The target was a BMC domain-containing protein.

Target sequence: MGKIGNAIGVLEISYYSNTVVVVDRALKAADVDIVSFHKKLGGKLCHAVLAGGTSAVEAAIEAAVQAAETVGSDAIKVAAVINAPHPEIMKLLNMIE

Starting antibody Fv, with the heavy chain (HC) and light chain (LC) each numbered sequentially: VH: QVQLVQSGAEVKKPGASVKVSCKGSGYTFTSFIIHWVRQAPGQRLEWIGEILVKTGTTKYNQKFKGRVTLTVDISASTAYMELSSLRSEDTAVYYCARARIYQRGTFDIWGQGTLVTVSS VL: DVVMTQSPLSLPVTPGEPASISCRSSQSLQYFEFLNGLNWYLQKPGQSPQLLIYGGSFRFSGVPDRFSGSGSGTDFTLKISRVEAEDVGVYYCMQSIQTPYTFGQGTKVEIK

Predicted complex (target, then binder):
Amino acid sequence: MGKIGNAIGVLEISYYSNTVVVVDRALKAADVDIVSFHKKLGGKLCHAVLAGGTSAVEAAIEAAVQAAETVGSDAIKVAAVINAPHPEIMKLLNMIE
Amino acid sequence: QVQLVQSGAEVKKPGASVKVSCKGSGYTFTSFIIHWVRQAPGQRLEWIGEILVKTGTTKYNQKFKGRVTLTVDISASTAYMELSSLRSEDTAVYYCARARIYQRGTFDIWGQGTLVTVSS
Amino acid sequence: DVVMTQSPLSLPVTPGEPASISCRSSQSLQYFEFLNGLNWYLQKPGQSPQLLIYGGSFRFSGVPDRFSGSGSGTDFTLKISRVEAEDVGVYYCMQSIQTPYTFGQGTKVEIK
């Protein structure tokens, strides 16, 4: 298991095609891993969770929000960084037992 | 040190306009959103609007749309709020606050506040 | 607009005792499984507000462990496990899921 006790970044993005672009930019911007990804509403809404060190997750999420400006304003519905998430959050994300 | 420093108190007559400044220092000004919030005497905090510093994109509380203008001067690291057609009900302390471009609505640094008094 | 309602509005406390403040919203603030658009601020006498809790339950950097946030959806609680003299002031909840962002009425915490 990767970055238990570090940080997670949460993204909710409209449309699968936008999500691919935005998450690719996030992954290229910093040393983070995708730890959860779901398509919802037939691909009209996607959830992605990234994990890594605090600075890396912050950089990745900032890059994602900036990249979203090029795919369409308001494409990102949720962007958040959670430092040292509670173990129950990590269990919910299937990152620990 | 990261801080937001606001311009001084203002006394205005009804119908006038006021422009409050908010200078950021100790951080990368263009990486943040500047929000404006006011607090009238004995009242709750009230959100006025926000400006994304990098692009100048704004959102306003409909209550103030048409009377408020938010701007930035990136070279001066300064945000401005202009409120026109002042009424006595606009007497309040006006705060600027910053938020990251993620976690919108999470105001981690606030200015010291600017008292605007509207009286005849 | 989303209406935010706090209780109690006044909370006299004895130092060392716990305190609990309730915040309710007129609609759900949940926008992800464990994320809520709900922040808590403290405004100490004569000062600007300062951030305590973001996302409903996540402590901001540098905020003492005695502060904790809980709840989801429409009902939220801020707890202070052991009130200290420096904790006096007005506590506000604020929703950030949609504009205009809106605050609760405030809860004045004071030493009795």

All structures and binding outcomes here were computational predictions, not measurements.

The first mutant, HC Y102T with LC Y54P, was predicted to be deleterious relative to the starting design, which remained the reference. HC Tyr102 in CDR-H3 had lain against target Ile61, Ala79 and Val81, while framework residue LC Tyr54 grazed target Val81, Ile82 and Asn83. The mutant could not be placed reliably on the target. Threonine may have been too short to span helix and strand as the ring did, or proline may have distorted the framework.

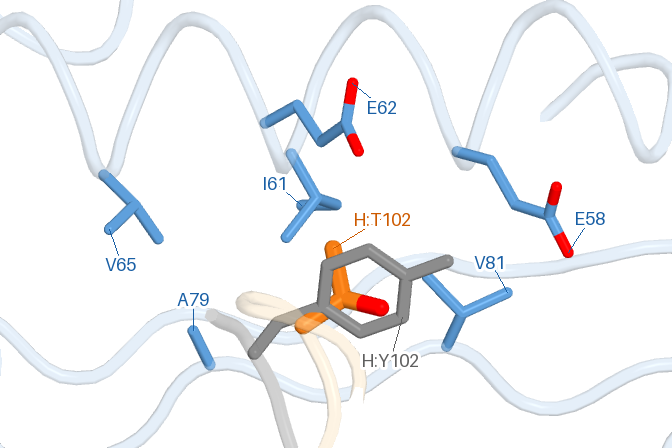
HC Y102T near target Ile61, Ala79 and Val81, with the old side chain in gray, the new one in orange and target residues in blue. Dashes in these pictures mark polar contacts in a single prediction; the discussion ignores those that don't recur across predictions.

Pairing LC Y31R with LC F34M in CDR-L1 was also predicted to be deleterious. LC Tyr31 had rested on target Val78, and LC Phe34 had covered a hydrophobic patch formed by target Ile8, Val10, Ile82, Ile89 and Leu92. No dependable binding mode emerged. Trading two rings for flexible side chains, one of them charged, plausibly suited this nonpolar surface poorly.

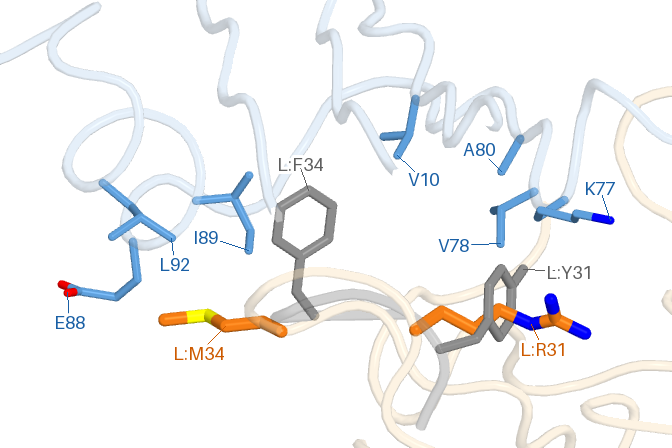
LC F34M and LC Y31R, with target Val10, Val78, Ile89 and Leu92.

HC K54L together with LC F32V likewise gave a deleterious prediction. In the reference, HC Lys54 in CDR-H2 only brushed target Gln66, whereas LC Phe32 sat against target Val10 and His47. The mutant's position on the target was uncertain. Loss of the phenylalanine ring seemed the likelier cause, given how little the lysine touched, but neither mutation was tested alone.

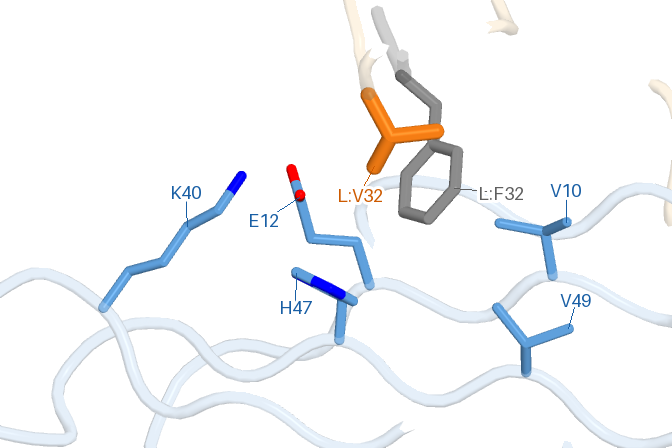
LC F32V beside target Val10, Glu12, His47 and Val49.

HC Q103N, in CDR-H3, was predicted to be strongly beneficial, and this mutant became the reference. Like the glutamine before it, HC Asn103 made a main-chain hydrogen bond with target Ala79, lay against Ala80 and Val81, and hydrogen-bonded to the Val81 backbone. The difference appeared on the other chain, where LC Tyr54 gained hydrogen bonds to the backbone of target Val81 and Asn83. An amide shorter by one methylene may have drawn the Fv closer to this strand, bringing the tyrosine within reach.

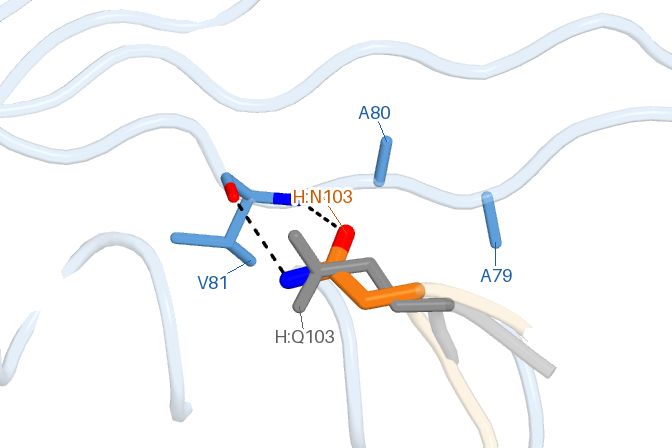
HC Q103N alongside target Ala79, Ala80 and Val81.

Adding HC K54R and LC Y31W was predicted to be beneficial, and both were carried forward. Where the lysine had skimmed target Gln66, HC Arg54 formed a salt bridge with target Glu69, presumably helped by the reach of its guanidinium group. LC Trp31 kept the contact with target Val78, and HC Tyr102 picked up packing against target Glu58. The salt bridge was the most evident explanation, although a contribution from the larger ring could not be excluded.

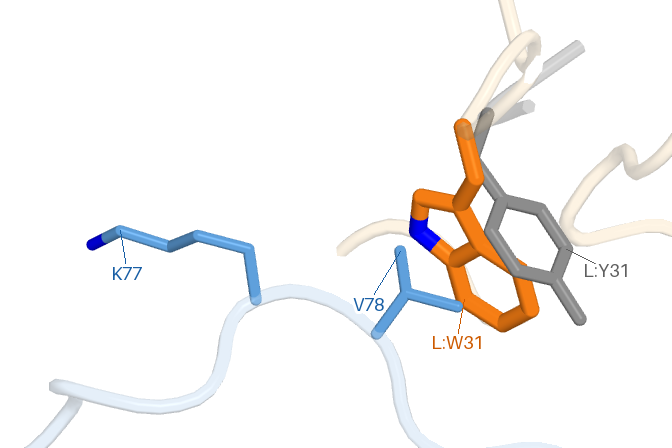
LC Y31W next to target Lys77 and Val78.

Against this new reference, HC N103Q with LC S96G was predicted to be strongly deleterious. HC Asn103 had been hydrogen-bonded to the target strand at Ala79 and Val81, while LC Ser96 in CDR-L3 had no consistent contact. The mutant yielded no trustworthy complex. Restoring glutamine undid the earlier gain and probably explained much of the loss, though glycine might also have loosened CDR-L3.

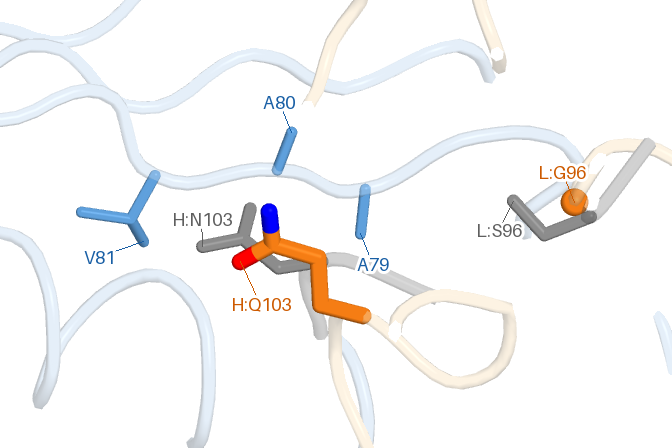
HC N103Q and LC S96G, with target Ala79, Ala80 and Val81.

For HC S31Y combined with LC F32S, the prediction was again strongly deleterious. HC Ser31 in CDR-H1 had made only glancing contact with target Glu62, but LC Phe32 had been seated on target Val10, Glu12 and His47. No convincing placement was found. A small polar serine would be expected to leave that strand surface uncovered, and a tyrosine at HC 31 could have crowded the target helix.

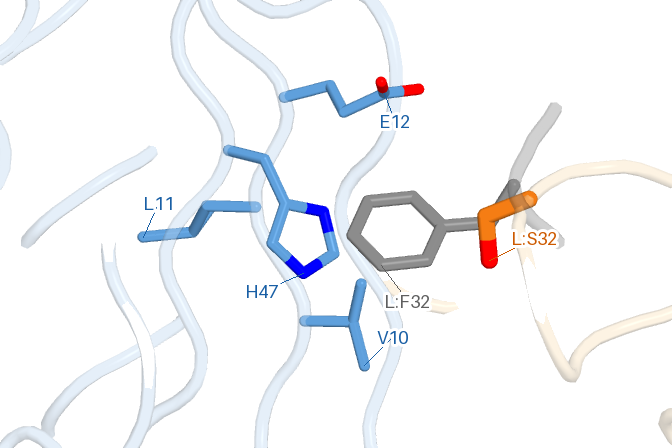
LC F32S near target Val10, Glu12 and His47.

The mutant carrying HC L52H and LC F58W was predicted to be deleterious. In CDR-H2, HC His52 formed a hydrogen bond to target Glu69, which the leucine had scarcely reached. In CDR-L2, LC Trp58 lay on target Ile82 and Ile89 just as the phenylalanine had. These contacts did not explain the loss, and they showed that a mutant could gain a hydrogen bond and still fare worse.

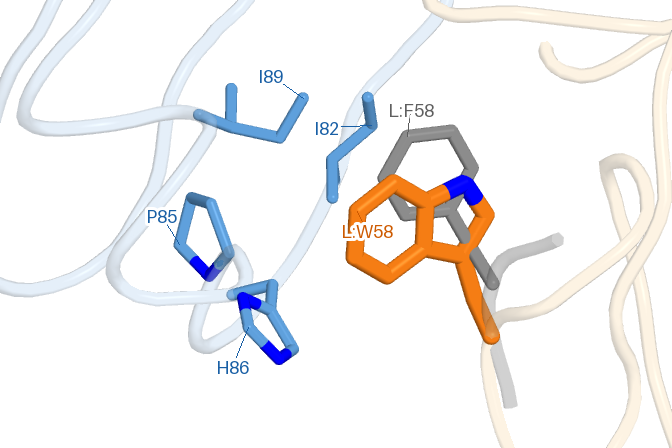
LC F58W among target Ile82, Pro85, His86 and Ile89.

HC N103K plus LC Y54D was predicted to be strongly deleterious. Both HC Asn103 and LC Tyr54 had hydrogen-bonded to the backbone of target Val81, and without them the Fv had no well-defined position. Each mutation brought a charge to a stretch of target offering mainly backbone groups and small nonpolar side chains, where the cost of shedding water would probably go unpaid.

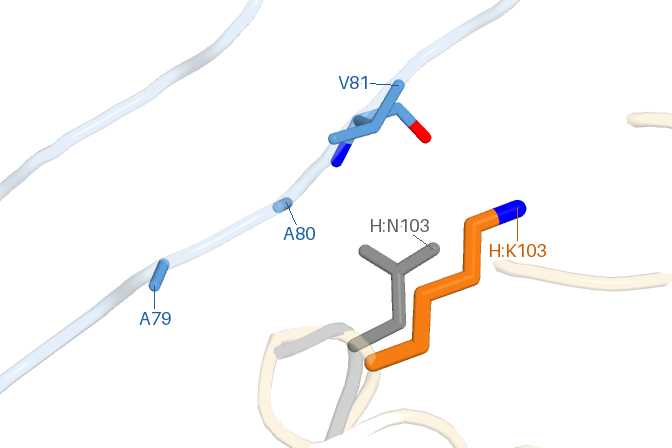
HC N103K beside target Ala79, Ala80 and Val81.

Combining HC N103S with LC F34T also drew a strongly deleterious prediction. The reference had HC Asn103 on the target strand from Ala79 to Val81, and LC Phe34 against target Val10, Ile82, Ile89 and Leu92. The mutant complex was too uncertain to interpret. Serine may have fallen short of the backbone that asparagine reached, and threonine would offer the hydrophobic patch much less surface than a ring.

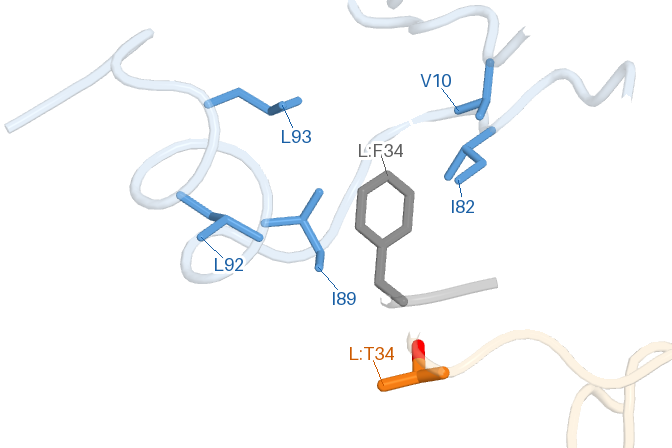
LC F34T facing target Val10, Ile82, Ile89, Leu92 and Leu93.

HC L52F and HC Y102I were together predicted to be strongly deleterious. HC Leu52 had been marginal at target Glu69, whereas HC Tyr102 had spanned target Glu58, Ile61 and Glu62 on the helix and Ala79 and Val81 on the strand. Again no reliable arrangement emerged. Both β-branched replacements of HC Tyr102 had now accompanied a loss, suggesting a need for the long, flat ring, although each came with a second mutation.

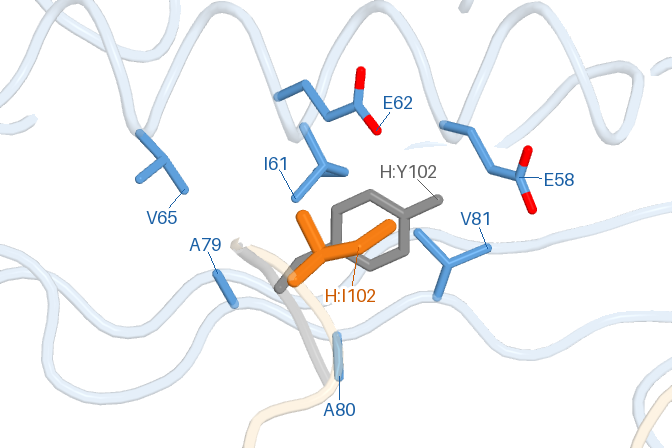
HC Y102I with target Glu58, Ile61, Glu62, Ala79 and Val81.

HC N103Q, this time paired with LC I97R, was predicted to be deleterious. HC Gln103 kept the asparagine's hydrogen bonds and packing along target Ala79 to Val81, and neither residue at LC 97 in CDR-L3 engaged the target consistently. Elsewhere, however, HC Tyr102 lost target Glu58 and LC Phe58 lost target Ile89. This fitted the idea that side-chain length at HC 103 affected the seating of the whole Fv, though the arginine might have contributed.

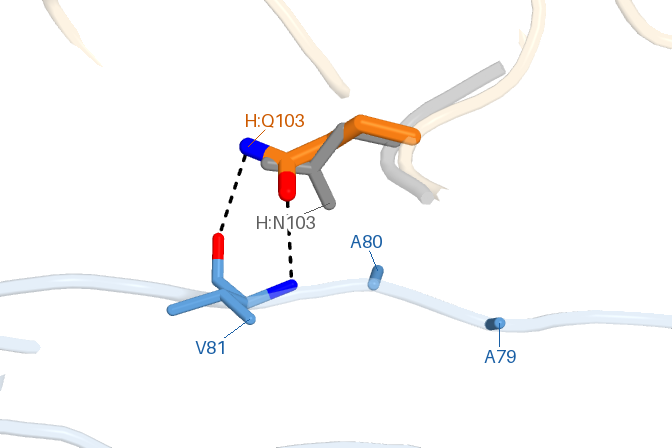
HC N103Q against target Ala79, Ala80 and Val81.

The CDR-L1 pair LC W31Q and LC E33I was predicted to be beneficial, and the mutant became the reference. LC Gln31 still leaned on target Val78, so that contact did not require a ring. LC Glu33 had lain against target Leu92, whereas LC Ile33 lightly touched target Ile96, and HC Asn103 gave up its packing on target Val81. The contacts alone offered no clear reason for the gain. Removing a carboxylate from the rim of the hydrophobic patch may have helped, but the two mutations were not separated.

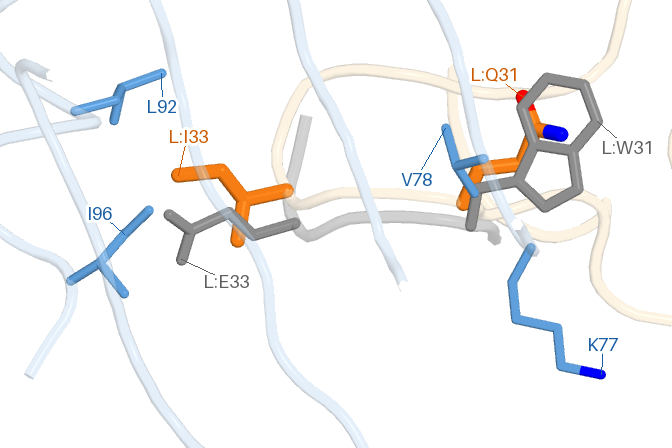
LC W31Q and LC E33I, with target Lys77, Val78, Leu92 and Ile96.

On its own, HC S31T was predicted to be neutral and was not kept. Threonine, like serine, merely brushed target Glu62, so the extra methyl group apparently found little to do at this edge of the interface.

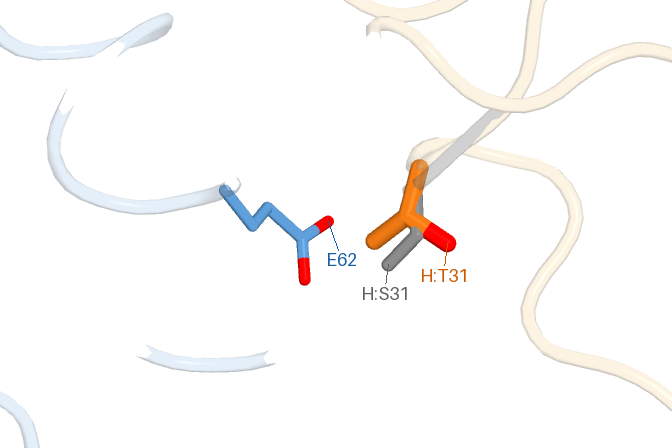
HC S31T near target Glu62.

LC F34P was predicted to be deleterious, leaving the reference unchanged. LC Phe34 had reached target Ile8, Val10, Ile82, Ile89, Leu92 and Leu93, while proline retained only Ile89 and Leu93 on the helix. Here the loss could be assigned to one position. It probably reflected the uncovered strand side of the patch, perhaps along with proline's constraint on the loop.

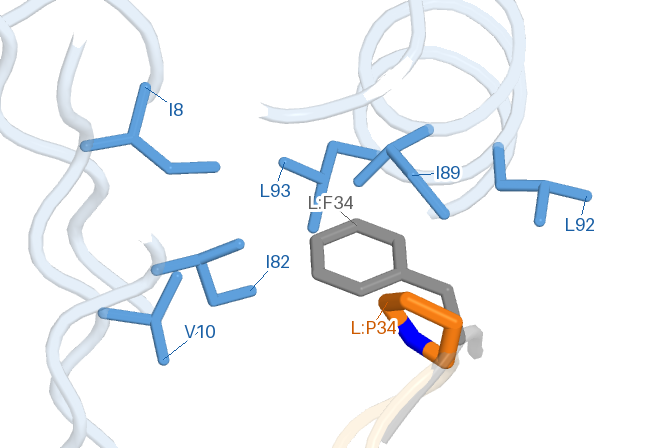
LC F34P amid target Ile8, Val10, Ile82, Ile89, Leu92 and Leu93.

The best design overall differed from the start by HC K54R, HC Q103N, LC Y31Q and LC E33I. Its predicted binding was far better than that of the starting design, and its interface was modelled with moderate confidence.

Final sequence: VH: QVQLVQSGAEVKKPGASVKVSCKGSGYTFTSFIIHWVRQAPGQRLEWIGEILVRTGTTKYNQKFKGRVTLTVDISASTAYMELSSLRSEDTAVYYCARARIYNRGTFDIWGQGTLVTVSS VL: DVVMTQSPLSLPVTPGEPASISCRSSQSLQQFIFLNGLNWYLQKPGQSPQLLIYGGSFRFSGVPDRFSGSGSGTDFTLKISRVEAEDVGVYYCMQSIQTPYTFGQGTKVEIK

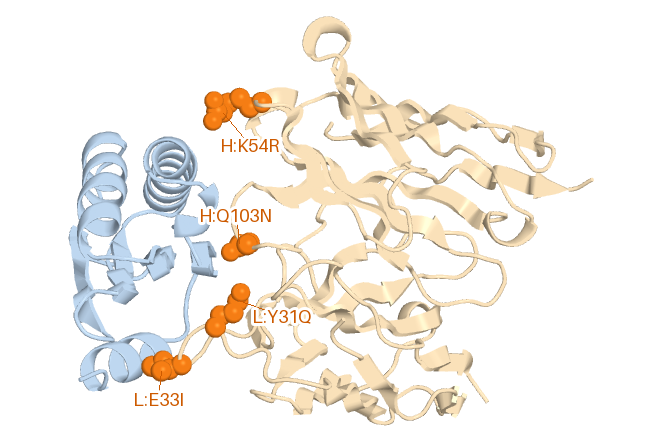
The whole final complex, with the target in pale blue, the binder in pale orange and the side chains that differ from the start as orange spheres.

Taken together, the predictions favored a binder that hydrogen-bonded to the target backbone from Ala79 to Asn83 and covered the neighboring nonpolar surfaces with rings. The clearest preference was for the short, neutral amide of asparagine at HC 103, accompanied by tyrosine at LC 54. Phenylalanine at LC 34 suited the patch around target Val10, Ile82 and Ile89. Paired mutations also pointed, less directly, to tyrosine at HC 102 between helix and strand, phenylalanine at LC 32 over target Val10 and His47, phenylalanine at LC 58 on target Ile82, and arginine at HC 54 opposite target Glu69. LC 31 accepted either a ring or glutamine, and a nonpolar residue may have been preferable at LC 33. The predictions disfavored mutants that replaced the central aromatics with smaller residues or proline, lengthened or shortened HC Asn103, or brought charge against the target strand around Val81.